The target is a DUF2622 domain-containing protein from Morganellaceae.

Target sequence: MVRYMVRVELHGAESNEYEKLHESMESIGLYKTLLSDTRRPLKLPQGTYQGESNLSAKELCFKVLKVASPLSKGSPSIIACALAGDWEAWLSFADR

Starting minibinder: SLKRKEGELVLEPVRISDDRYRINFKLEITDKDGNVTVIPFGSVDVPAEDVDPTTYRYPAVVIV

Predicted structure:
């Protein structure tokens, strides 16, 4: 399992297209909220998603491209980051 | 073809009022010459009580 943060920019899109993107991203295991060890979910910025996947970054980008392309006027911009280190520690500091 | 790059995911809290922080999400990619490209991933506003005002940097492998 690799933890990813994925950024998607849709071109010519409004909030409705981003709502549809959110639903499609869930079908491939990418979510607009962070799960935290503090049990307090944090909302990610619009167009930013996270999740764990056994797919390579290339395979994940192709899946994202498939679901994002119908929602974008032109090719969407997609960046997938395979995260390392202890970024989950950020959320445990919010438990106060 | 996709290229593998090394970078950092940066979560940068910025105080915007007595009660609120804005957390900026950004990706910093350093090339072989030492030049840094910053790609913004957006921001969220959160209650100040929920935030440690520390900038966090998480090593990341970036596929572009």
């Amino acid at each position: 399992m690799v933890r990813y943060m994925v950024r998607v920019e849709l071109h010519g899109a409004e909030s409705n297209e981003y709502e549809k993107l959110h639903e499609s991203m869930e079908s491939i295991g990418l979510y607009k909220t962070l799960l935290s060890d503090t049990r307090r979910p944090l909302k990610l910025p619009q167009g930013t998603y996270q999740g764990e996947s056994n797919l390579s970054a290339k395979e994940l980008c192709f899946k994202v491209l498939k679901v994002a392309s119908p929602l974008s006027k032109g090719s969407p911009s997609i960046i997938a980051c395979a995260l390392a280190g202890d970024w989950e520690a950020w959320l445990s500091f919010a438990d106060r | 073809s996709l290229k593998r790059k090394e970078g950092e995911l940066v979560l940068e809290p910025v105080r915007i009022s007595d009660d609120r922080y804005r957390i900026n999400f950004k990706l910093e990619i350093t090339d072989k010459d030492g030049n840094v490209t910053v790609i913004p991933f957006g921001s969220v506003d959160v209650p100040a009580e929920d935030v440690d005002p520390t900038t966090y940097r998480y090593p990341a492998v970036v596929i572009v």

All structures and binding effects here are model predictions, not experimental findings.

## Design 1: positions 27 and 61

We examine binding for the binder carrying p.Leu27Ser and p.Val61Ala, and the prediction is a large loss relative to the start. Leu27 originally rests against target Cys81, while Val61 shares a backbone hydrogen bond with target Ala82. The variant cannot be placed reliably. Alanine can still make that backbone bond, so lost hydrophobic bulk is a likelier cause.

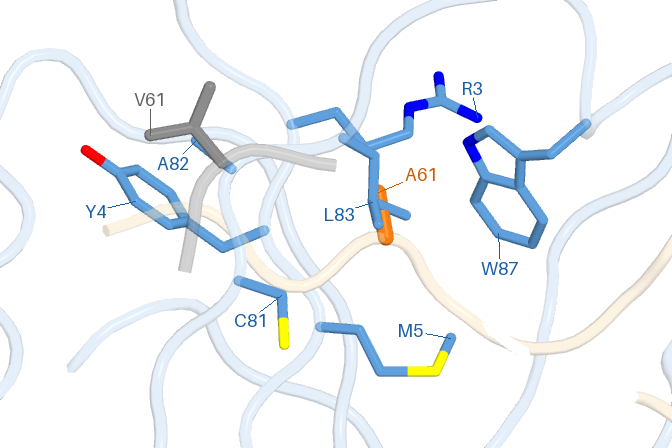
Here p.Val61Ala is overlaid on the starting pose, with the old side chain gray, the new one orange, and target residues including Cys81, Ala82 and Leu83 blue. In every panel, a dashed line is a polar contact in that particular model; the text follows the consensus of the predictions, so the two can differ.

## Design 2: positions 52, 56, 59 and 61

It seems that p.Asp52Gly, p.Tyr56Arg, p.Pro59Lys and p.Val61Ser, placed together in the parent sequence (the best so far), strongly favor predicted binding. Position 52 gives up a marginal contact with target Arg96, and position 56 keeps target Trp90 but loses Phe93. Lys59 and Ser61 preserve backbone bonds to target Ala84 and Ala82.

These contacts don't explain the gain. Removing proline may help the binder's fourth strand pair with the target, but no swap is isolated. All four carry forward.

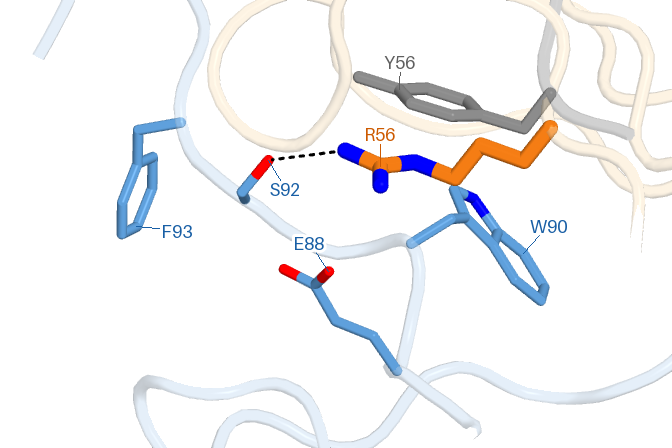
The p.Tyr56Arg swap beside target Trp90, Ser92 and Phe93.

## Design 3: positions 49, 56, 58 and 62

With p.Glu49Ser, p.Arg56Phe, p.Tyr58Met and p.Val62Ile, predicted binding deteriorates sharply from the new parent sequence. There, Arg56 meets target Trp90, and Tyr58 lies against target Trp87 while hydrogen-bonding to the Glu88 backbone. No dependable complex emerges, perhaps partly because methionine has neither tyrosine's ring nor its hydroxyl.

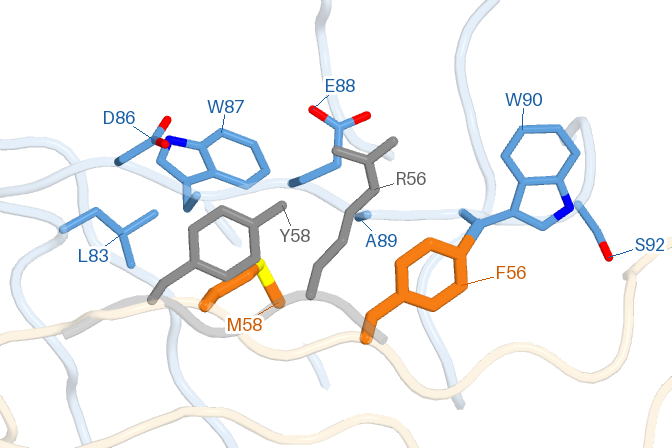
Swaps p.Tyr58Met and p.Arg56Phe near target Trp87, Glu88 and Trp90.

## Design 4: positions 41, 50, 52 and 58

For p.Phe41Tyr, p.Asp50Asn, p.Gly52Arg and p.Tyr58Leu, the computed result is a large loss of binding. In the parent sequence, Phe41 nestles among target Met5, Arg7, Ile79 and Cys81, and loop residue Asp50 forms a salt bridge with target Arg40. The variant's placement is uncertain, but neutral asparagine cannot supply that charge pair.

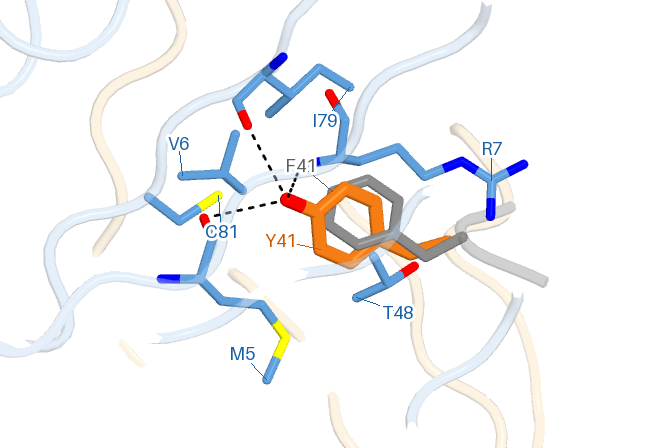
The p.Phe41Tyr swap among target Met5, Arg7, Ile79 and Cys81.

## Design 5: positions 25, 41, 56 and 61

Placed in the parent sequence, p.Phe25Trp, p.Phe41Gln, p.Arg56Ser and p.Ser61Gly seem highly unfavorable to modelled binding. Phe25, on the binder's second strand, normally covers target Met5, Leu44 and Pro45. Enlarging it while making position 41 polar may spoil the hydrophobic fit, though there is no trustworthy structure to check.

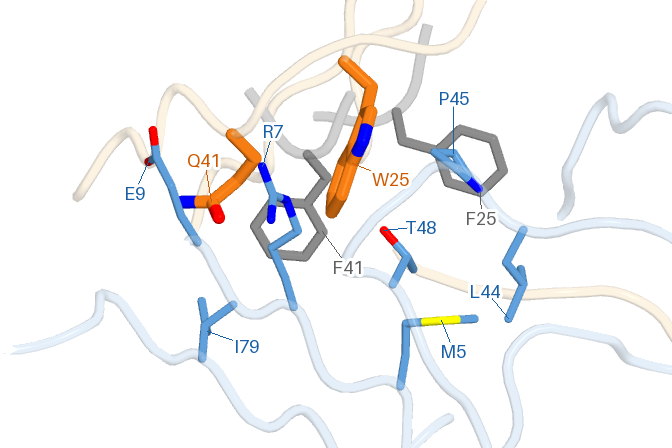
Swaps p.Phe41Gln and p.Phe25Trp near target Met5, Leu44 and Pro45.

## Design 6: positions 11, 56, 59 and 63

Next come p.Leu11Ile, p.Arg56Asp, p.Lys59Leu and p.Ile63Val; predicted binding falls far below that of the parent sequence. Beforehand, Leu11 and Arg56 both contact target Trp90, and Ile63 meets target Ala57 and Cys61. The new contacts are unresolved. Reversing the charge at 56 is one suspect, but the effects cannot be separated.

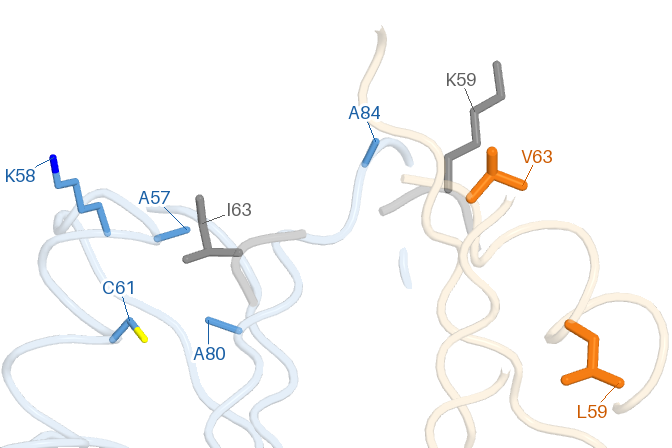
Swaps p.Ile63Val and p.Lys59Leu overlaid on the parent pose, near target Ala57, Cys61 and Ala84.

## Design 7: positions 11, 23, 41 and 50

Examining p.Leu11Arg, p.Ile23Met, p.Phe41Leu and p.Asp50Ser gives a large predicted loss in binding. Leu11 and Ile23 give the parent sequence a nonpolar surface against target Trp90. Adding charge there while removing the salt bridge to target Arg40 could explain why no convincing complex forms.

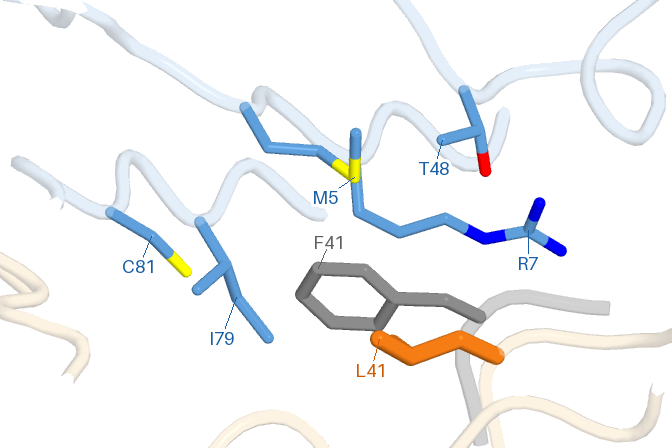
The p.Phe41Leu swap overlaid on the parent pose, near target Met5 and Ile79.

## Design 8: positions 9, 39, 41 and 60

Together, p.Leu9Ile, p.Ile39Thr, p.Phe41His and p.Ala60Ile appear very unfavorable to computed binding. In the parent sequence, Leu9 touches target Met5, Leu83 and Trp87, while Ile39 and Phe41 share target Ile79. The variant has no clear docking position. Threonine and histidine, being more polar, probably suit this greasy patch less well.

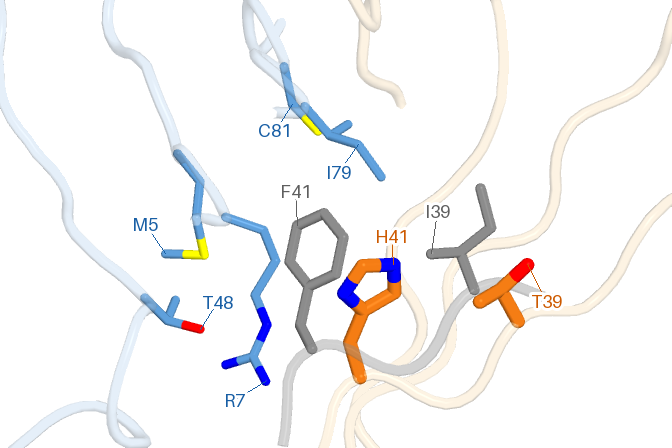
Swaps p.Phe41His and p.Ile39Thr overlaid on the parent pose, near target Ile79 and Cys81.

## Design 9: positions 4 and 63

With p.Arg4Glu and p.Ile63Val, predicted binding improves over the parent sequence. Position 4 has no lasting target contact either way. The smaller Val63 keeps the backbone bond to target Ala80 and touches Lys58 as well as Ala57 and Cys61 on the target's helix. Elsewhere, binder Ile23 gains target Phe93, and binder Arg56 bonds to the target's Ser92 backbone.

Valine may sit more comfortably against the helix, or the charge reversal may act indirectly. Valine also appears in design 6, so it guarantees nothing. Both swaps carry forward.

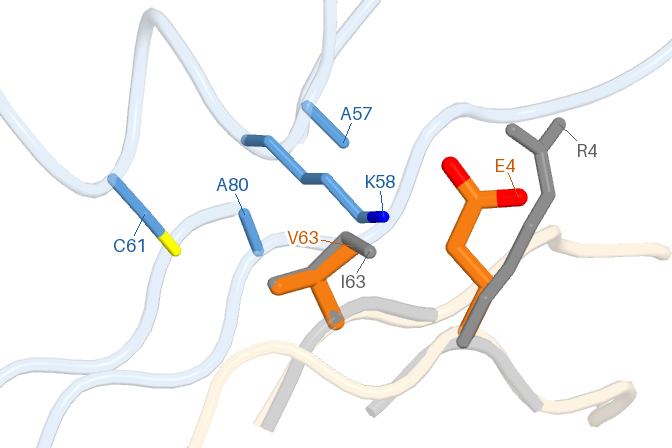
Swaps p.Ile63Val and p.Arg4Glu, with target Ala57, Lys58, Cys61 and Ala80.

## Design 10: positions 2, 9, 23 and 41

For p.Leu2Phe, p.Leu9Phe, p.Ile23Val and p.Phe41Tyr, the modelled result is a loss of binding relative to the updated parent sequence. Phe2 keeps target Lys58, Phe9 trades target Trp87 for Cys81, and the shorter Val23 no longer reaches target Phe93. Tyr41 gains packing with target Val6 and Thr48 and a hydrogen bond to the Ile79 backbone, but gives up packing with Ile79 and Cys81. Binder Val63 also loses target Lys58 and Cys61, suggesting that the bulkier side chains shift the fit.

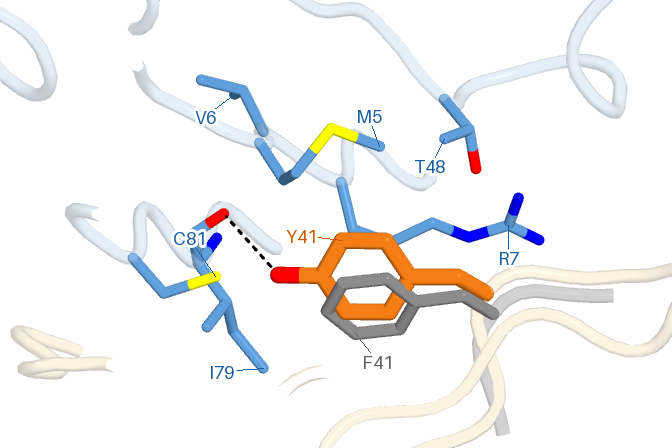
The p.Phe41Tyr swap among target Met5, Val6, Thr48 and Ile79.

## Design 11: positions 41 and 43

It seems that p.Phe41Ala and p.Ser43Asn strongly disfavor predicted binding. Position 43 only grazes target Pro45, before and after. Ala41 retains a backbone bond to target Arg7, but loses the one to Thr48 and all the ring's packing. Binder Leu27 picks up target Ile79, while binder Arg56 loses its bond to target Ser92. The missing ring is the likeliest cause, since a methyl group cannot fill its space.

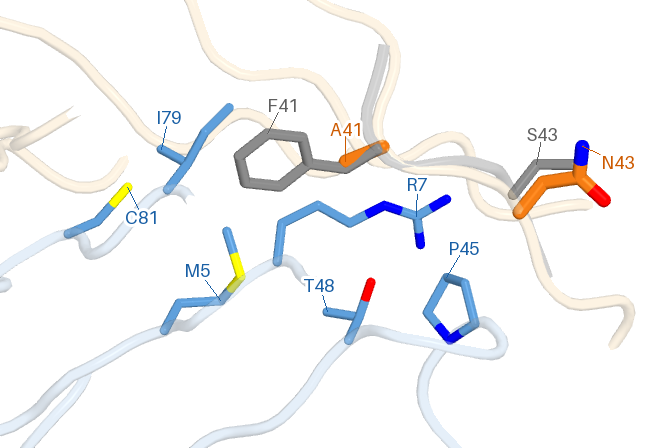
Swaps p.Phe41Ala and p.Ser43Asn near target Met5, Arg7 and Pro45.

## Design 12: positions 9, 40, 41 and 42

Next are p.Leu9Arg, p.Pro40Leu, p.Phe41Trp and p.Gly42Trp; computed binding deteriorates steeply. The model finds no reliable arrangement. Arginine brings charge to where Leu9 meets target Met5, Leu83 and Trp87, and adjacent tryptophans may crowd the binder's third strand.

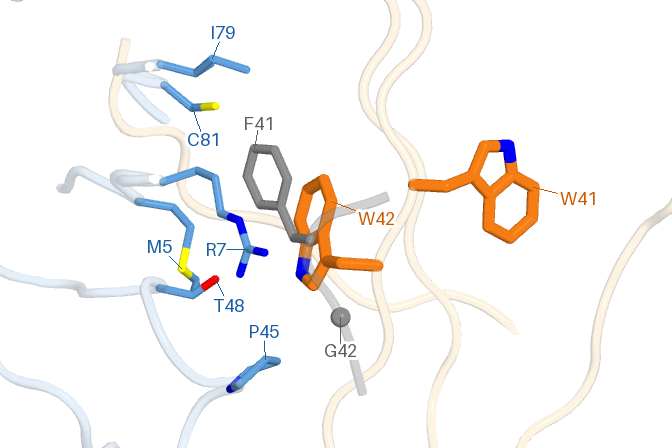
Swaps p.Phe41Trp and p.Gly42Trp overlaid on the parent pose, near target Arg7 and Pro45.

## Design 13: positions 25 and 42

Testing p.Phe25Lys with p.Gly42Asn yields a large predicted loss of binding. In the parent sequence, Phe25 leans on target Leu44 and Pro45, and Gly42 skims target Arg7 and Pro45. The new geometry is unclear. Lysine is plausibly a poor partner for those nonpolar residues, though losing glycine's compactness could also matter.

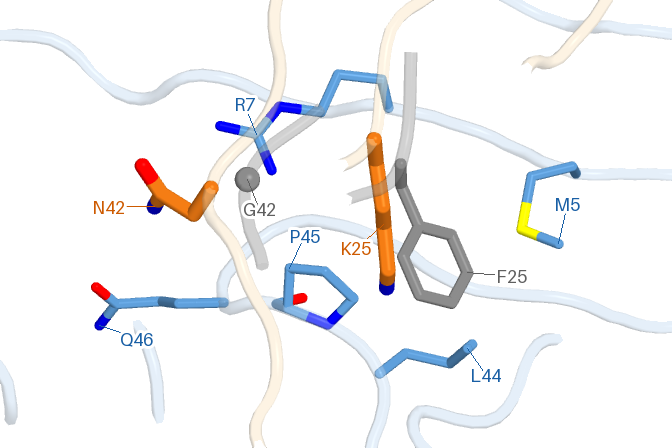
Swaps p.Gly42Asn and p.Phe25Lys overlaid on the parent pose, near target Leu44 and Pro45.

## Design 14: positions 2 and 63

In the parent sequence, p.Leu2Lys and p.Val63Pro look highly unfavorable to modelled binding. Both original residues touch target Lys58, and the variant finds no secure placement. Proline lacks the amide hydrogen used in strand pairing, which may disrupt the bond to target Ala80. The new lysine may also repel target Lys58.

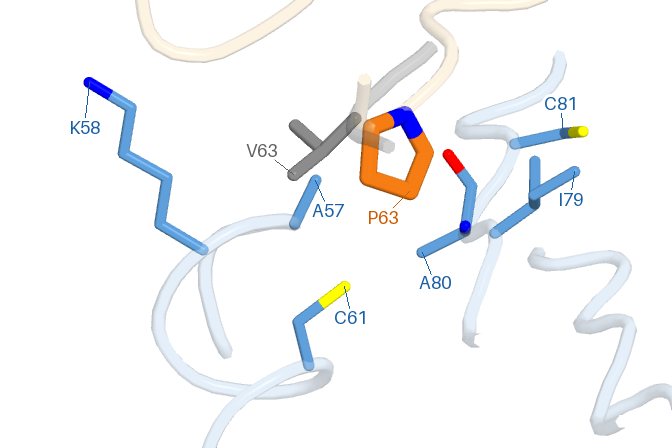
The p.Val63Pro swap overlaid on the parent pose, near target Lys58 and Ala80.

## Design 15: positions 39, 41, 54 and 60

With p.Ile39Met, p.Phe41Met, p.Thr54Ile and p.Ala60Leu, expected binding drops sharply, and the complex is poorly defined. Isoleucine lacks the hydroxyl of Thr54, a loop residue that hydrogen-bonds to target Asp95. Flexible methionines may also cover target Ile79 less snugly than Ile39 and Phe41 do.

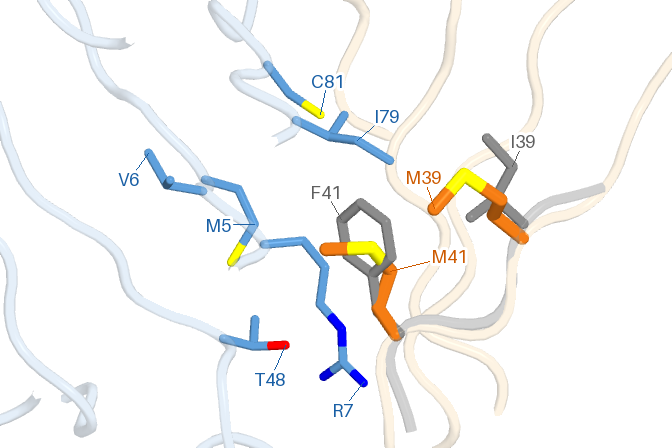
Swaps p.Phe41Met and p.Ile39Met overlaid on the parent pose, near target Met5 and Ile79.

## Design 16: positions 41, 56, 58 and 59

For p.Phe41Lys, p.Arg56Leu, p.Tyr58Met and p.Lys59Met, the binding prediction is a large loss. In the parent sequence, Arg56 forms a salt bridge with target Asp95, and Tyr58 contacts target Trp87 and Leu91. No credible structure results. Losing that bridge and placing lysine beside target Arg7 could both contribute.

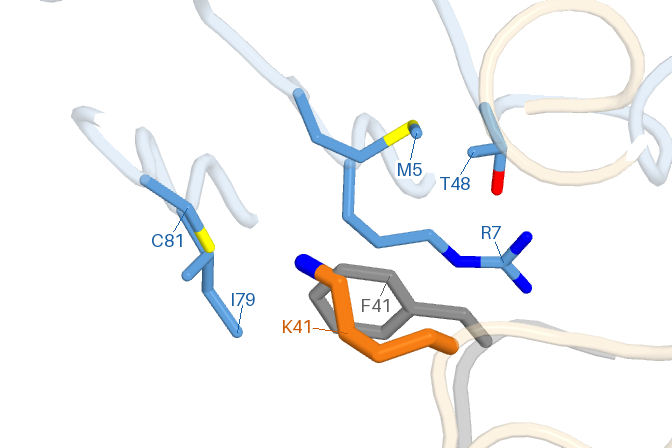
The p.Phe41Lys swap overlaid on the parent pose, near target Arg7 and Ile79.

## Design 17: positions 41, 44, 58 and 59

The combination of p.Phe41Glu, p.Val44Gln, p.Tyr58Met and p.Lys59Arg seems very unfavorable to predicted binding. Val44 normally joins Phe25 against target Leu44 and Pro45. The variant's contacts are unknown, but burying glutamate and glutamine in place of hydrophobic residues is probably costly.

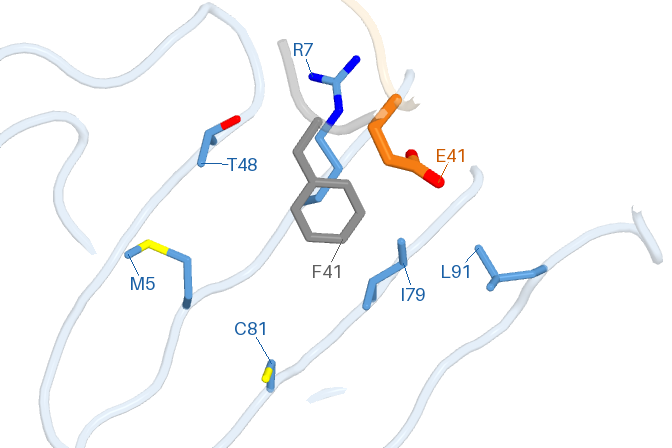
The p.Phe41Glu swap with target Met5, Arg7, Ile79 and Cys81.

## Design 18: positions 4, 50, 56 and 60

With p.Glu4Met, p.Asp50Trp, p.Arg56Glu and p.Ala60Asn, computed binding deteriorates greatly relative to the parent sequence, and docking is inconclusive. Two salt bridges are probably forfeited: tryptophan offers no charge to target Arg40, and glutamate at 56 would repel target Asp95.

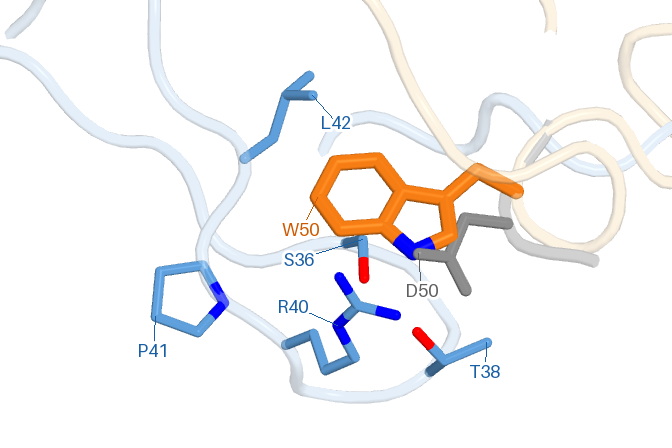
The p.Asp50Trp swap overlaid on the parent pose, near target Arg40 and Leu42.

## What this target wants

Design 9 is the best overall, with far better predicted binding than the start. It carries p.Arg4Glu, p.Asp52Gly, p.Tyr56Arg, p.Pro59Lys, p.Val61Ser and p.Ile63Val.

Final sequence: SLKEKEGELVLEPVRISDDRYRINFKLEITDKDGNVTVIPFGSVDVPAEDVGPTTRRYKASVVV

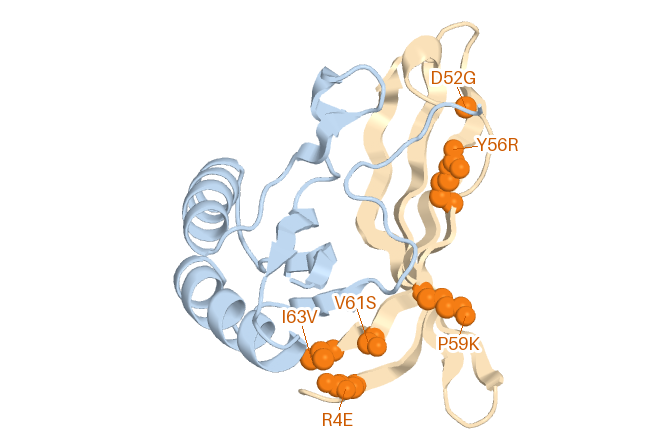
The final complex, with the target pale blue, the binder pale orange, and side chains that differ from the start as orange spheres.

The predictions favor a binder strand whose positions 59, 61 and 63 pair with the backbone of target Ala84, Ala82 and Ala80. Lysine and serine serve at the first two, with a compact hydrophobic residue at 63 against the target's helix.

They also favor a hydrophobic face built around Phe41, which covers target Met5, Arg7, Ile79 and Cys81. Every design replacing it fares worse, although always alongside other swaps. Around it, Phe25 and Val44 meet target Leu44 and Pro45, Leu9 and Tyr58 meet target Trp87, and Leu11 and Ile23 meet target Phe93. Polar contacts complete the interface: acidic Glu49 and Asp50 for target Arg40, and Thr54 and basic Arg56 for target Asp95.

Because the swaps come in groups, individual preferences remain inferences. On that footing, the predictions argue against proline in the pairing strand, polar or oversized side chains on the hydrophobic face, shrinking Phe41, and removing or reversing the paired charges.